A helical minibinder against calpastatin

The starting design is a 75-residue minibinder that lays two helices against calpastatin from Pseudomonadota.

Target sequence, possibly one domain of the protein: MGDLRRFVEAQAPVYATALAELKAGHKQSHWMWFVFPQLKALGRSSMAQFYGLHDLIEAHSYWSHPVLGPRLKECVLAVLEVPSKTAHEIFGSPDDLKFCSCLTLFEQVSPDECFGVALERFYGGRRDEKTMALSEDRPTR

Starting design: DEDEFELIMLKFDLPPHLKILNKNYKKLASGGPNSKKNKKIIKQIKRKIKYIADLIKLIIKIEKKIKKKKKKKKQ

On binder helix 1, Glu6 hydrogen-bonds to the target's Ser45–Met47 stretch, Asp13 to target His30, and Pro16, His17 and Ile20 gather around target Pro13. On helix 2, Lys48 forms a salt bridge with target Glu9, Tyr51 lies against the same target helix, and Leu58, Ile62 and Lys65 meet target Ser46.

All structures and changes in binding here are computed, not measured. Each design is built on the current lead, initially the starting design, and its mutations carry forward only if it takes the lead.

Problem: The claim is that His17→Arg + Ile62→Gln makes a better binder than the starting design. Agree or disagree?

Solution: Disagree; predicted binding is far worse. His17 rests on target Pro13 and Ile62 on target Ser46, but the variant cannot be placed reliably, and neither mutation can be blamed alone.

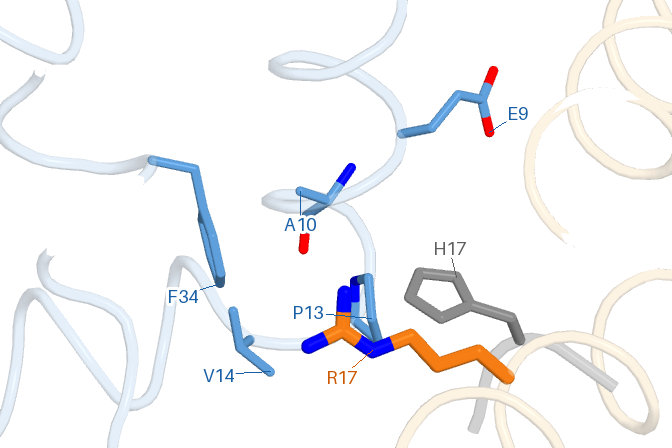
His17→Arg laid onto the earlier pose, with the old side chain gray, the new one orange, and target Glu9, Ala10, Pro13, Val14 and Phe34 blue. The close-ups each come from a single predicted structure, whose polar contacts are dashed; some don't hold up in repeat predictions, and the text doesn't count them.

Problem: Does Leu58→Met + Ile62→Tyr favour binding or disfavour it?

Solution: It strongly disfavours predicted binding. Both original residues touch target Ser46, and Leu58 also meets target Phe50. No dependable pose emerges; perhaps the longer replacements crowd this patch.

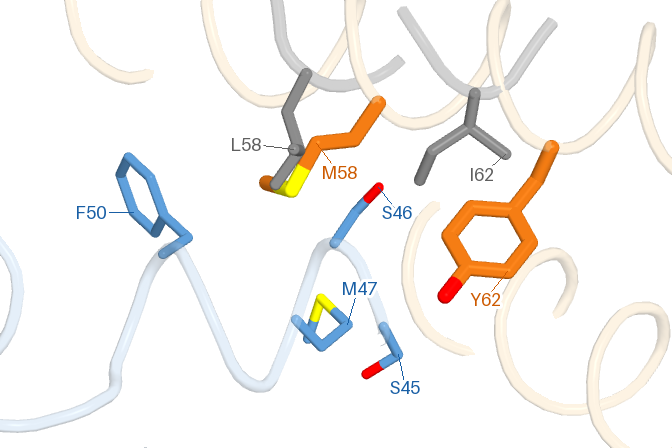
Leu58→Met + Ile62→Tyr beside target Ser45, Ser46, Met47 and Phe50.

Problem: I'm curious whether His17→Asn leaves the target bound more firmly.

Solution: No, less firmly, by prediction. Histidine leans on target Pro13, whereas the smaller asparagine only grazes target Glu9 and Pro13. The lost packing probably outweighs a new contact between binder Phe5 and target His30.

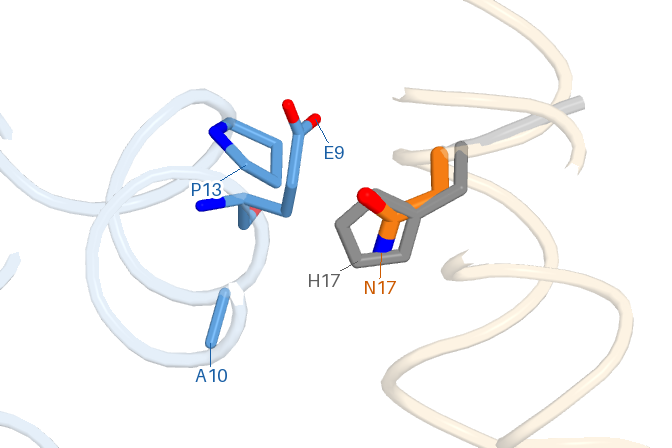
His17→Asn beside target Glu9, Ala10 and Pro13.

Problem: Would Tyr51→Phe + Lys61→Glu in the binder help or hurt the interaction?

Solution: It is predicted to help, and this becomes the current lead. Phe51 gives up the hydrogen bond to the target's own Tyr51, keeps target Arg6, Glu9 and Ala10, and adds target Phe50. Glu61 brushes target Ser46, where Lys61 had no lasting contact. A nonpolar ring may suit its aromatic neighbour, though either mutation could be responsible.

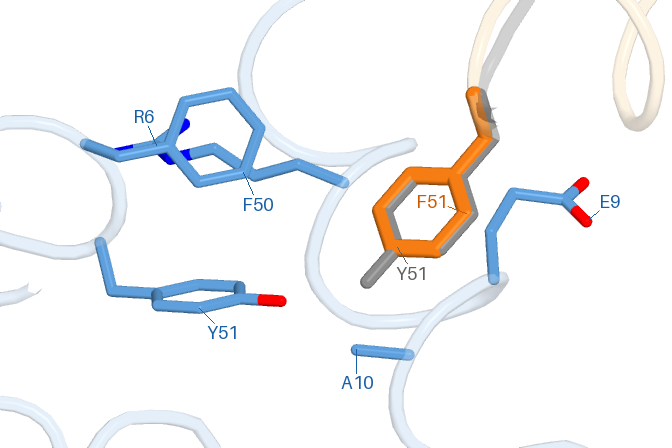
Binder Tyr51→Phe among target Arg6, Glu9, Ala10, Phe50 and Tyr51.

Problem: Does Glu6→Asp + Ile20→Phe + Glu61→Ile improve recognition of the target?

Solution: No, modelled recognition worsens. Asp6 still touches target Met47 but loses the hydrogen bonds to its backbone and to target Ser45, plausibly because it is too short. Phe20 leaves target Pro13 and Ile61 leaves target Ser46, so the cost may be shared.

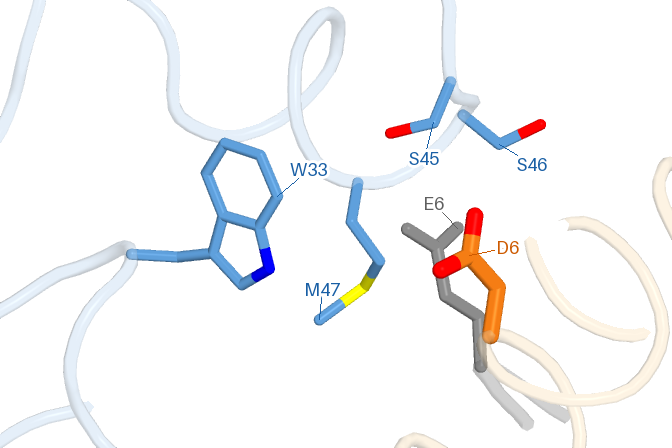
Glu6→Asp beside target Trp33, Ser45, Ser46 and Met47.

Problem: Met9→Ser is claimed to beat the current lead. Agree or disagree?

Solution: Disagree; predicted binding is about equal. Serine touches target His30 as methionine did, suggesting that length is unnecessary here. Elsewhere, binder Arg47 stops resting against target Arg5.

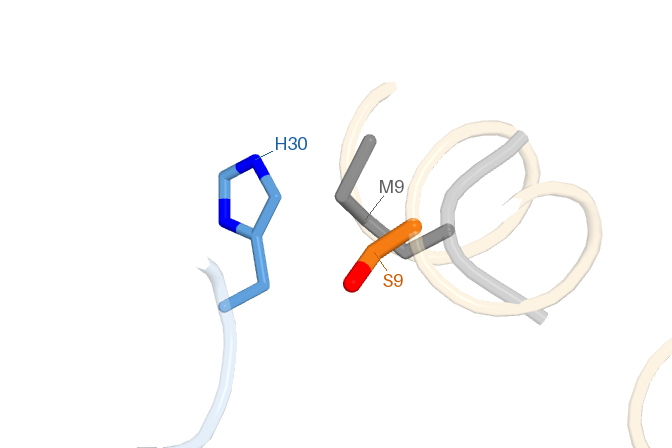
Met9→Ser beside target His30.

Problem: Does Pro16→Trp + Lys48→Arg + Leu58→Met favour binding or disfavour it?

Solution: It heavily disfavours computed binding. The mutations alter the contact with target Pro13, the salt bridge to target Glu9 and the packing against target Ser46 and Phe50 at once. With no credible pose, the cause stays unresolved.

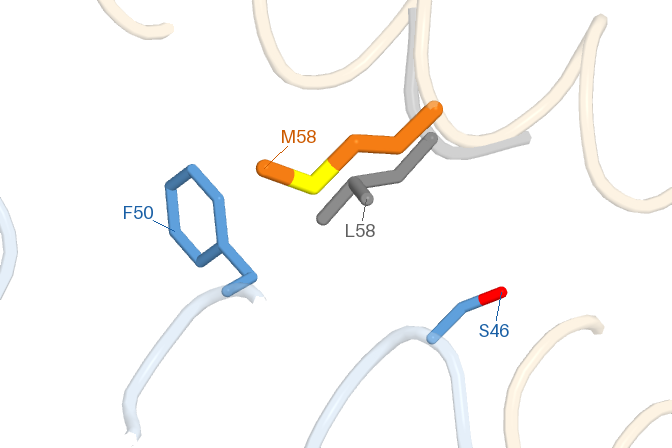
Leu58→Met laid onto the earlier pose, beside target Ser46 and Phe50.

Problem: I'd appreciate your insight: does Glu2→Asp + Ile20→Pro + Leu58→Val hold the target more firmly?

Solution: No, the predicted hold is far weaker. Val58 retains target Ser46 and Phe50, but Asp2 loses target Ser45, Pro20 loses target Pro13, and binder Lys48 no longer bonds to the backbone of target Glu9. Proline may also distort helix 1.

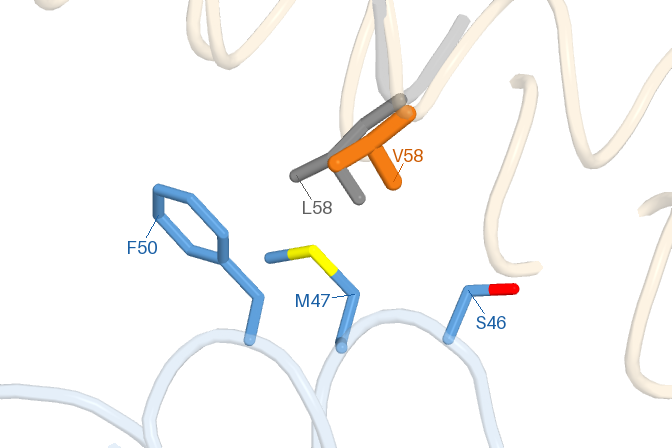
Leu58→Val beside target Ser46, Met47 and Phe50.

Problem: Would Asp13→His help or hurt?

Solution: It helps in the prediction and becomes the current lead. Aspartate hydrogen-bonds to target His30; histidine bonds to that residue's backbone and also lies against target Phe34. The added ring contact probably explains the gain, which comes despite binder Lys48 losing its bond to the backbone of target Glu9.

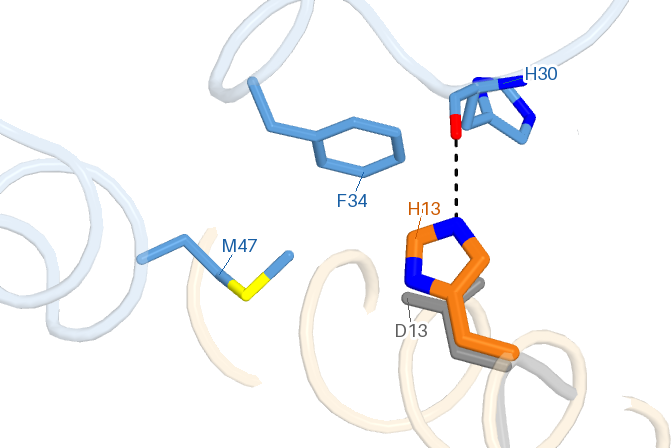
Asp13→His beside target His30, Phe34 and Met47.

Problem: Does Leu10→Val confer improved recognition?

Solution: No; predicted recognition is essentially unaffected. Both side chains sit against target Met47, so the smaller hydrophobic residue seems sufficient.

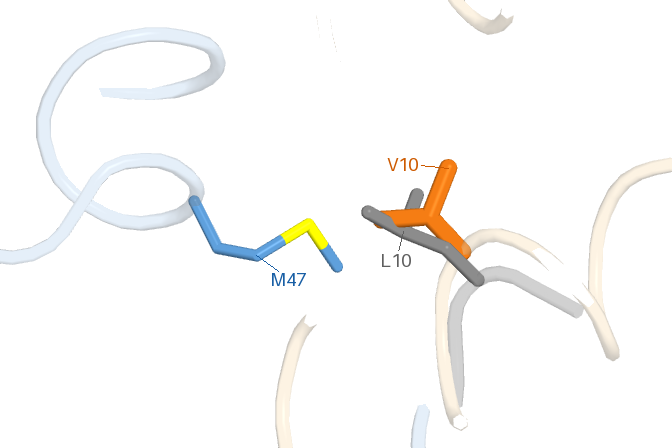
Leu10→Val beside target Met47.

Problem: The claim is that Lys65→Arg binds better than the current lead. Agree or disagree?

Solution: Disagree; the two are computed to be about equal. Either basic residue hydrogen-bonds to target Ser46. Binder His13 gains contact with target Trp33, while binder Glu61 loses the hydrogen bond it makes to target Ser46 in the current lead.

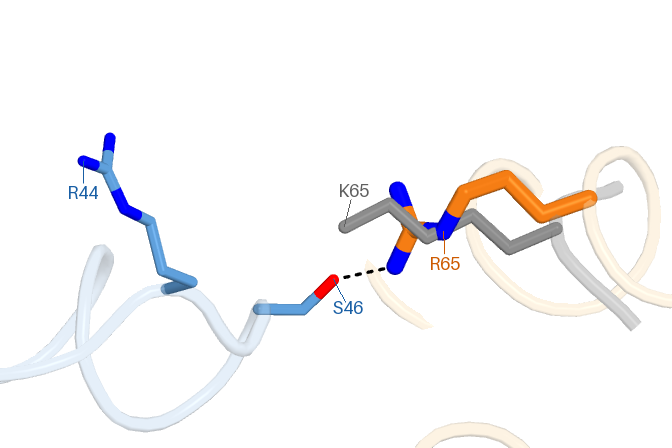
Lys65→Arg beside target Arg44 and Ser46.

Problem: Does Pro16→Leu + His17→Asn + Ala53→Lys favour binding or disfavour it?

Solution: It sharply disfavours predicted binding, leaving no trustworthy pose. In the current lead, Pro16 touches target Pro13, His17 touches target Ala10 and Pro13, and Ala53 has no stable partner. Asn17 hurt on its own earlier, but less severely, so the other mutations may contribute.

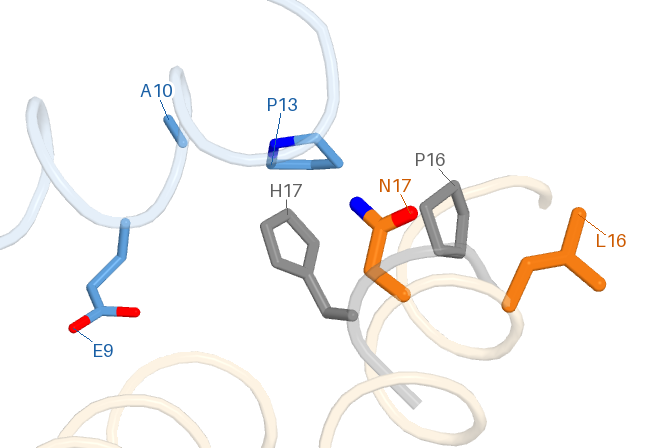
Pro16→Leu + His17→Asn laid onto the earlier pose, beside target Glu9, Ala10 and Pro13.

Problem: I wonder whether Glu2→Arg + Ile62→Leu leaves the target bound more firmly.

Solution: No, far less firmly, as modelled. Glu2 lies against target Ser45 and Ile62 against target Ser46, while the variant's placement is uncertain. Repulsion between the new arginine and target Arg44 is one possible cause.

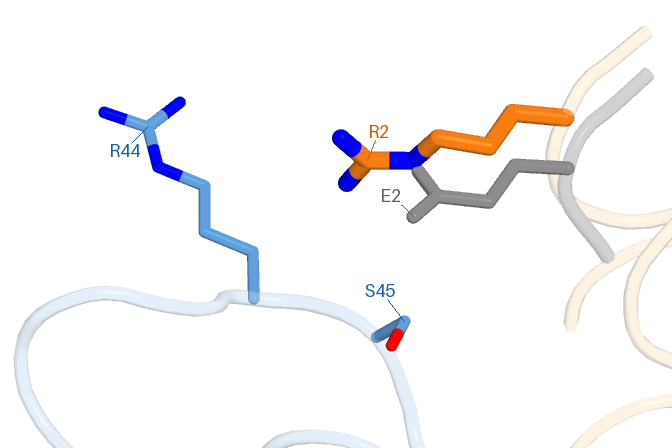
Glu2→Arg beside target Arg44 and Ser45.

Problem: Would Arg47→Gln + Glu61→Leu help or hurt?

Solution: Neither, really, by prediction. Gln47 stays against target Arg5 without the like charge, but Leu61 cannot hydrogen-bond to target Ser46 and merely skims it. These effects may cancel. Binder His13 also picks up target Trp33.

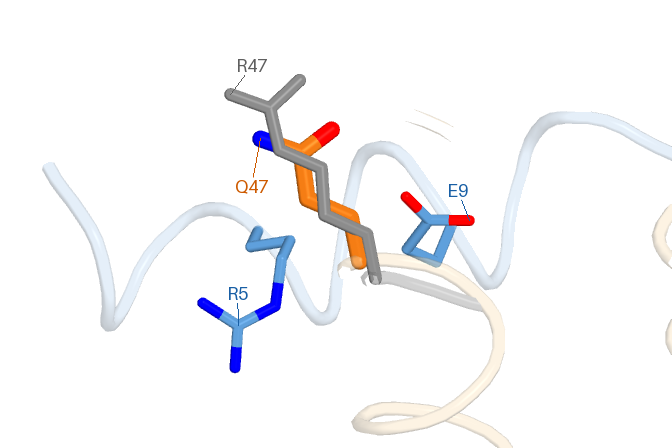
Arg47→Gln beside target Arg5 and Glu9.

Problem: Does Met9→Ala + Pro16→Ala + His17→Asn improve recognition?

Solution: Yes, predicted recognition improves, and this becomes the current lead. Ala9 keeps target His30 and adds target Trp33, Ala16 keeps target Pro13, and Asn17 trades packing against target Ala10 and Pro13 for glancing contacts. Binder His13 gains target Trp33, Ile20 gains target Ala12, and Lys48 regains its bond to the backbone of target Glu9. The alanines may let a more regular helix settle closer, offsetting Asn17, but their effects are not isolated.

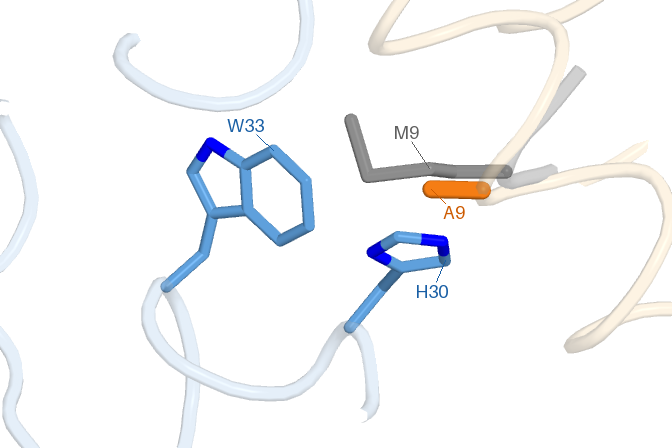
Met9→Ala beside target His30 and Trp33.

Problem: His13→Asp + Glu61→Tyr is claimed to make a better binder. Agree or disagree?

Solution: Disagree; it is expected to bind worse. Asp13 gives up the backbone bond to target His30 and the packing against target Trp33 and Phe34, consistent with histidine's earlier benefit. However, binder positions 61 and 65 also lose hydrogen bonds to target Ser46, and Ala9 loses target Trp33.

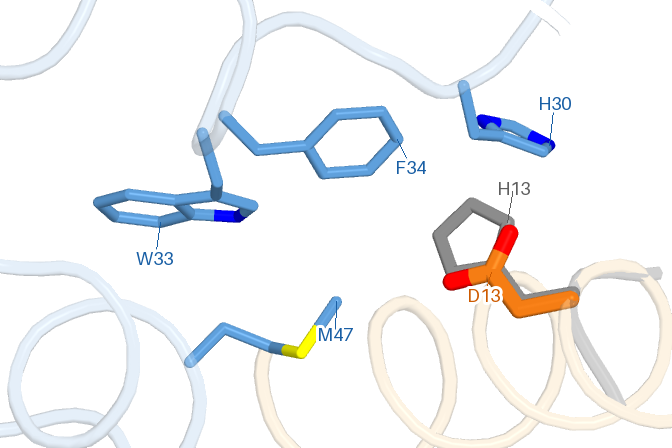
His13→Asp beside target His30, Trp33, Phe34 and Met47.

Problem: Does Phe5→Thr + Asp54→Ser favour binding or disfavour it?

Solution: Neither, it seems from the prediction. Ser54 keeps the contact with target Phe50. Phe5 covers target His30 and Trp33, whereas Thr5 scarcely reaches the former, and binder His13 loses the latter. The contacts don't explain why this costs so little.

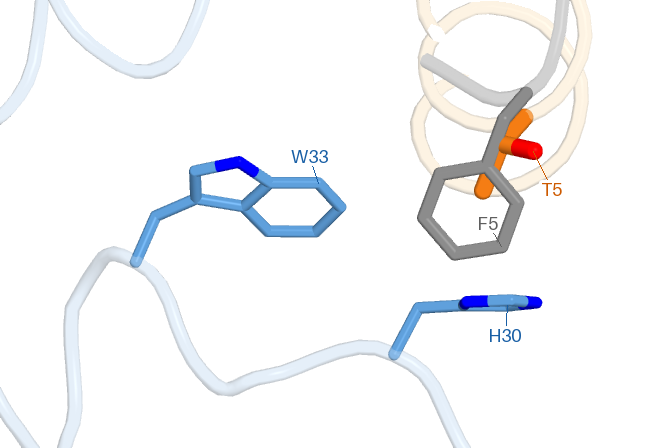
Phe5→Thr beside target His30 and Trp33.

Problem: I'm curious whether Glu6→Leu + Leu10→Phe + Asn17→Gln grips the target more firmly.

Solution: No, the computed grip is far weaker, with no convincing pose. Leucine cannot reproduce Glu6's hydrogen bonds to target Ser45 and Met47, and Phe10 may crowd that methionine, which Leu10 touches. Asn17 has little contact to lose, though no mutation is singled out.

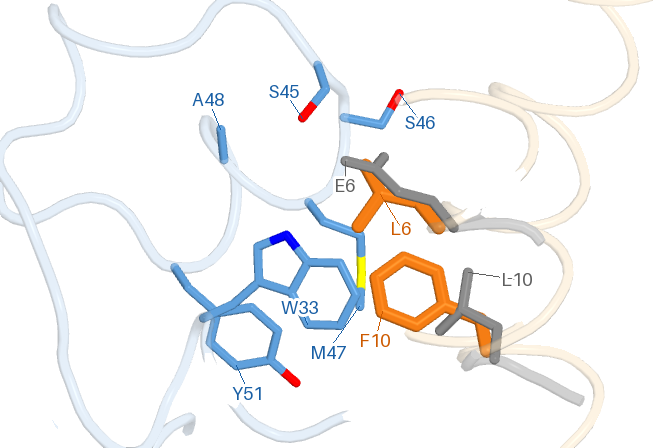
Glu6→Leu + Leu10→Phe laid onto the earlier pose, beside target Trp33, Ser45, Ser46, Met47, Ala48 and Tyr51.

The best design overall carries Met9→Ala + Asp13→His + Pro16→Ala + His17→Asn + Tyr51→Phe + Lys61→Glu. It is predicted to bind far better than the start, with a confidently modelled interface.

Final design: DEDEFELIALKFHLPANLKILNKNYKKLASGGPNSKKNKKIIKQIKRKIKFIADLIKLIIEIEKKIKKKKKKKKQ

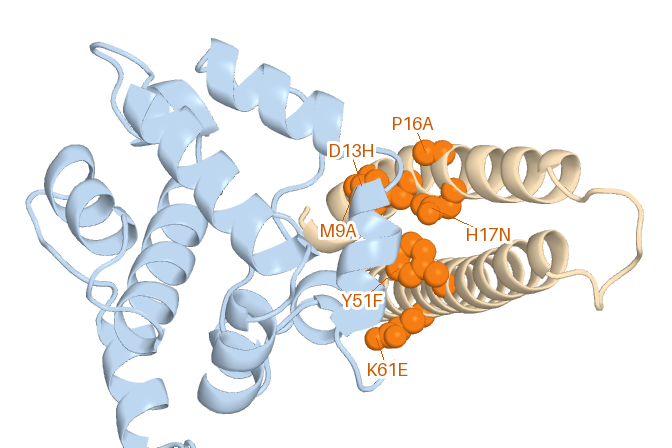
The final complex, with the target pale blue, the binder pale orange and side chains that differ from the start as orange spheres.

On binder helix 1, the predictions favour histidine at 13, bonding to the backbone of target His30 and lying against target Trp33 and Phe34; this is the only gain traced to a single mutation. They also appear to favour glutamate at 6, long enough to bond to target Ser45 and Met47, alanines at 9 and 16, and isoleucine at 20 against target Ala12 and Pro13.

On helix 2, the favoured arrangement has Lys48 paired with target Glu9, Phe51 and Leu58 against target Phe50, and Glu61, Ile62 and a basic residue at 65 around target Ser46. Binder positions 5, 10, 47 and 54 tolerate the smaller residues tried.

The predictions argue against aspartate at binder position 13, and against Asn17 without the accompanying alanines. Every design replacing binder Glu2, Glu6, Ile20, Lys48, Leu58 or Ile62, or putting a bulky residue at 16, also fares worse, though always alongside other mutations, so the individual costs remain uncertain.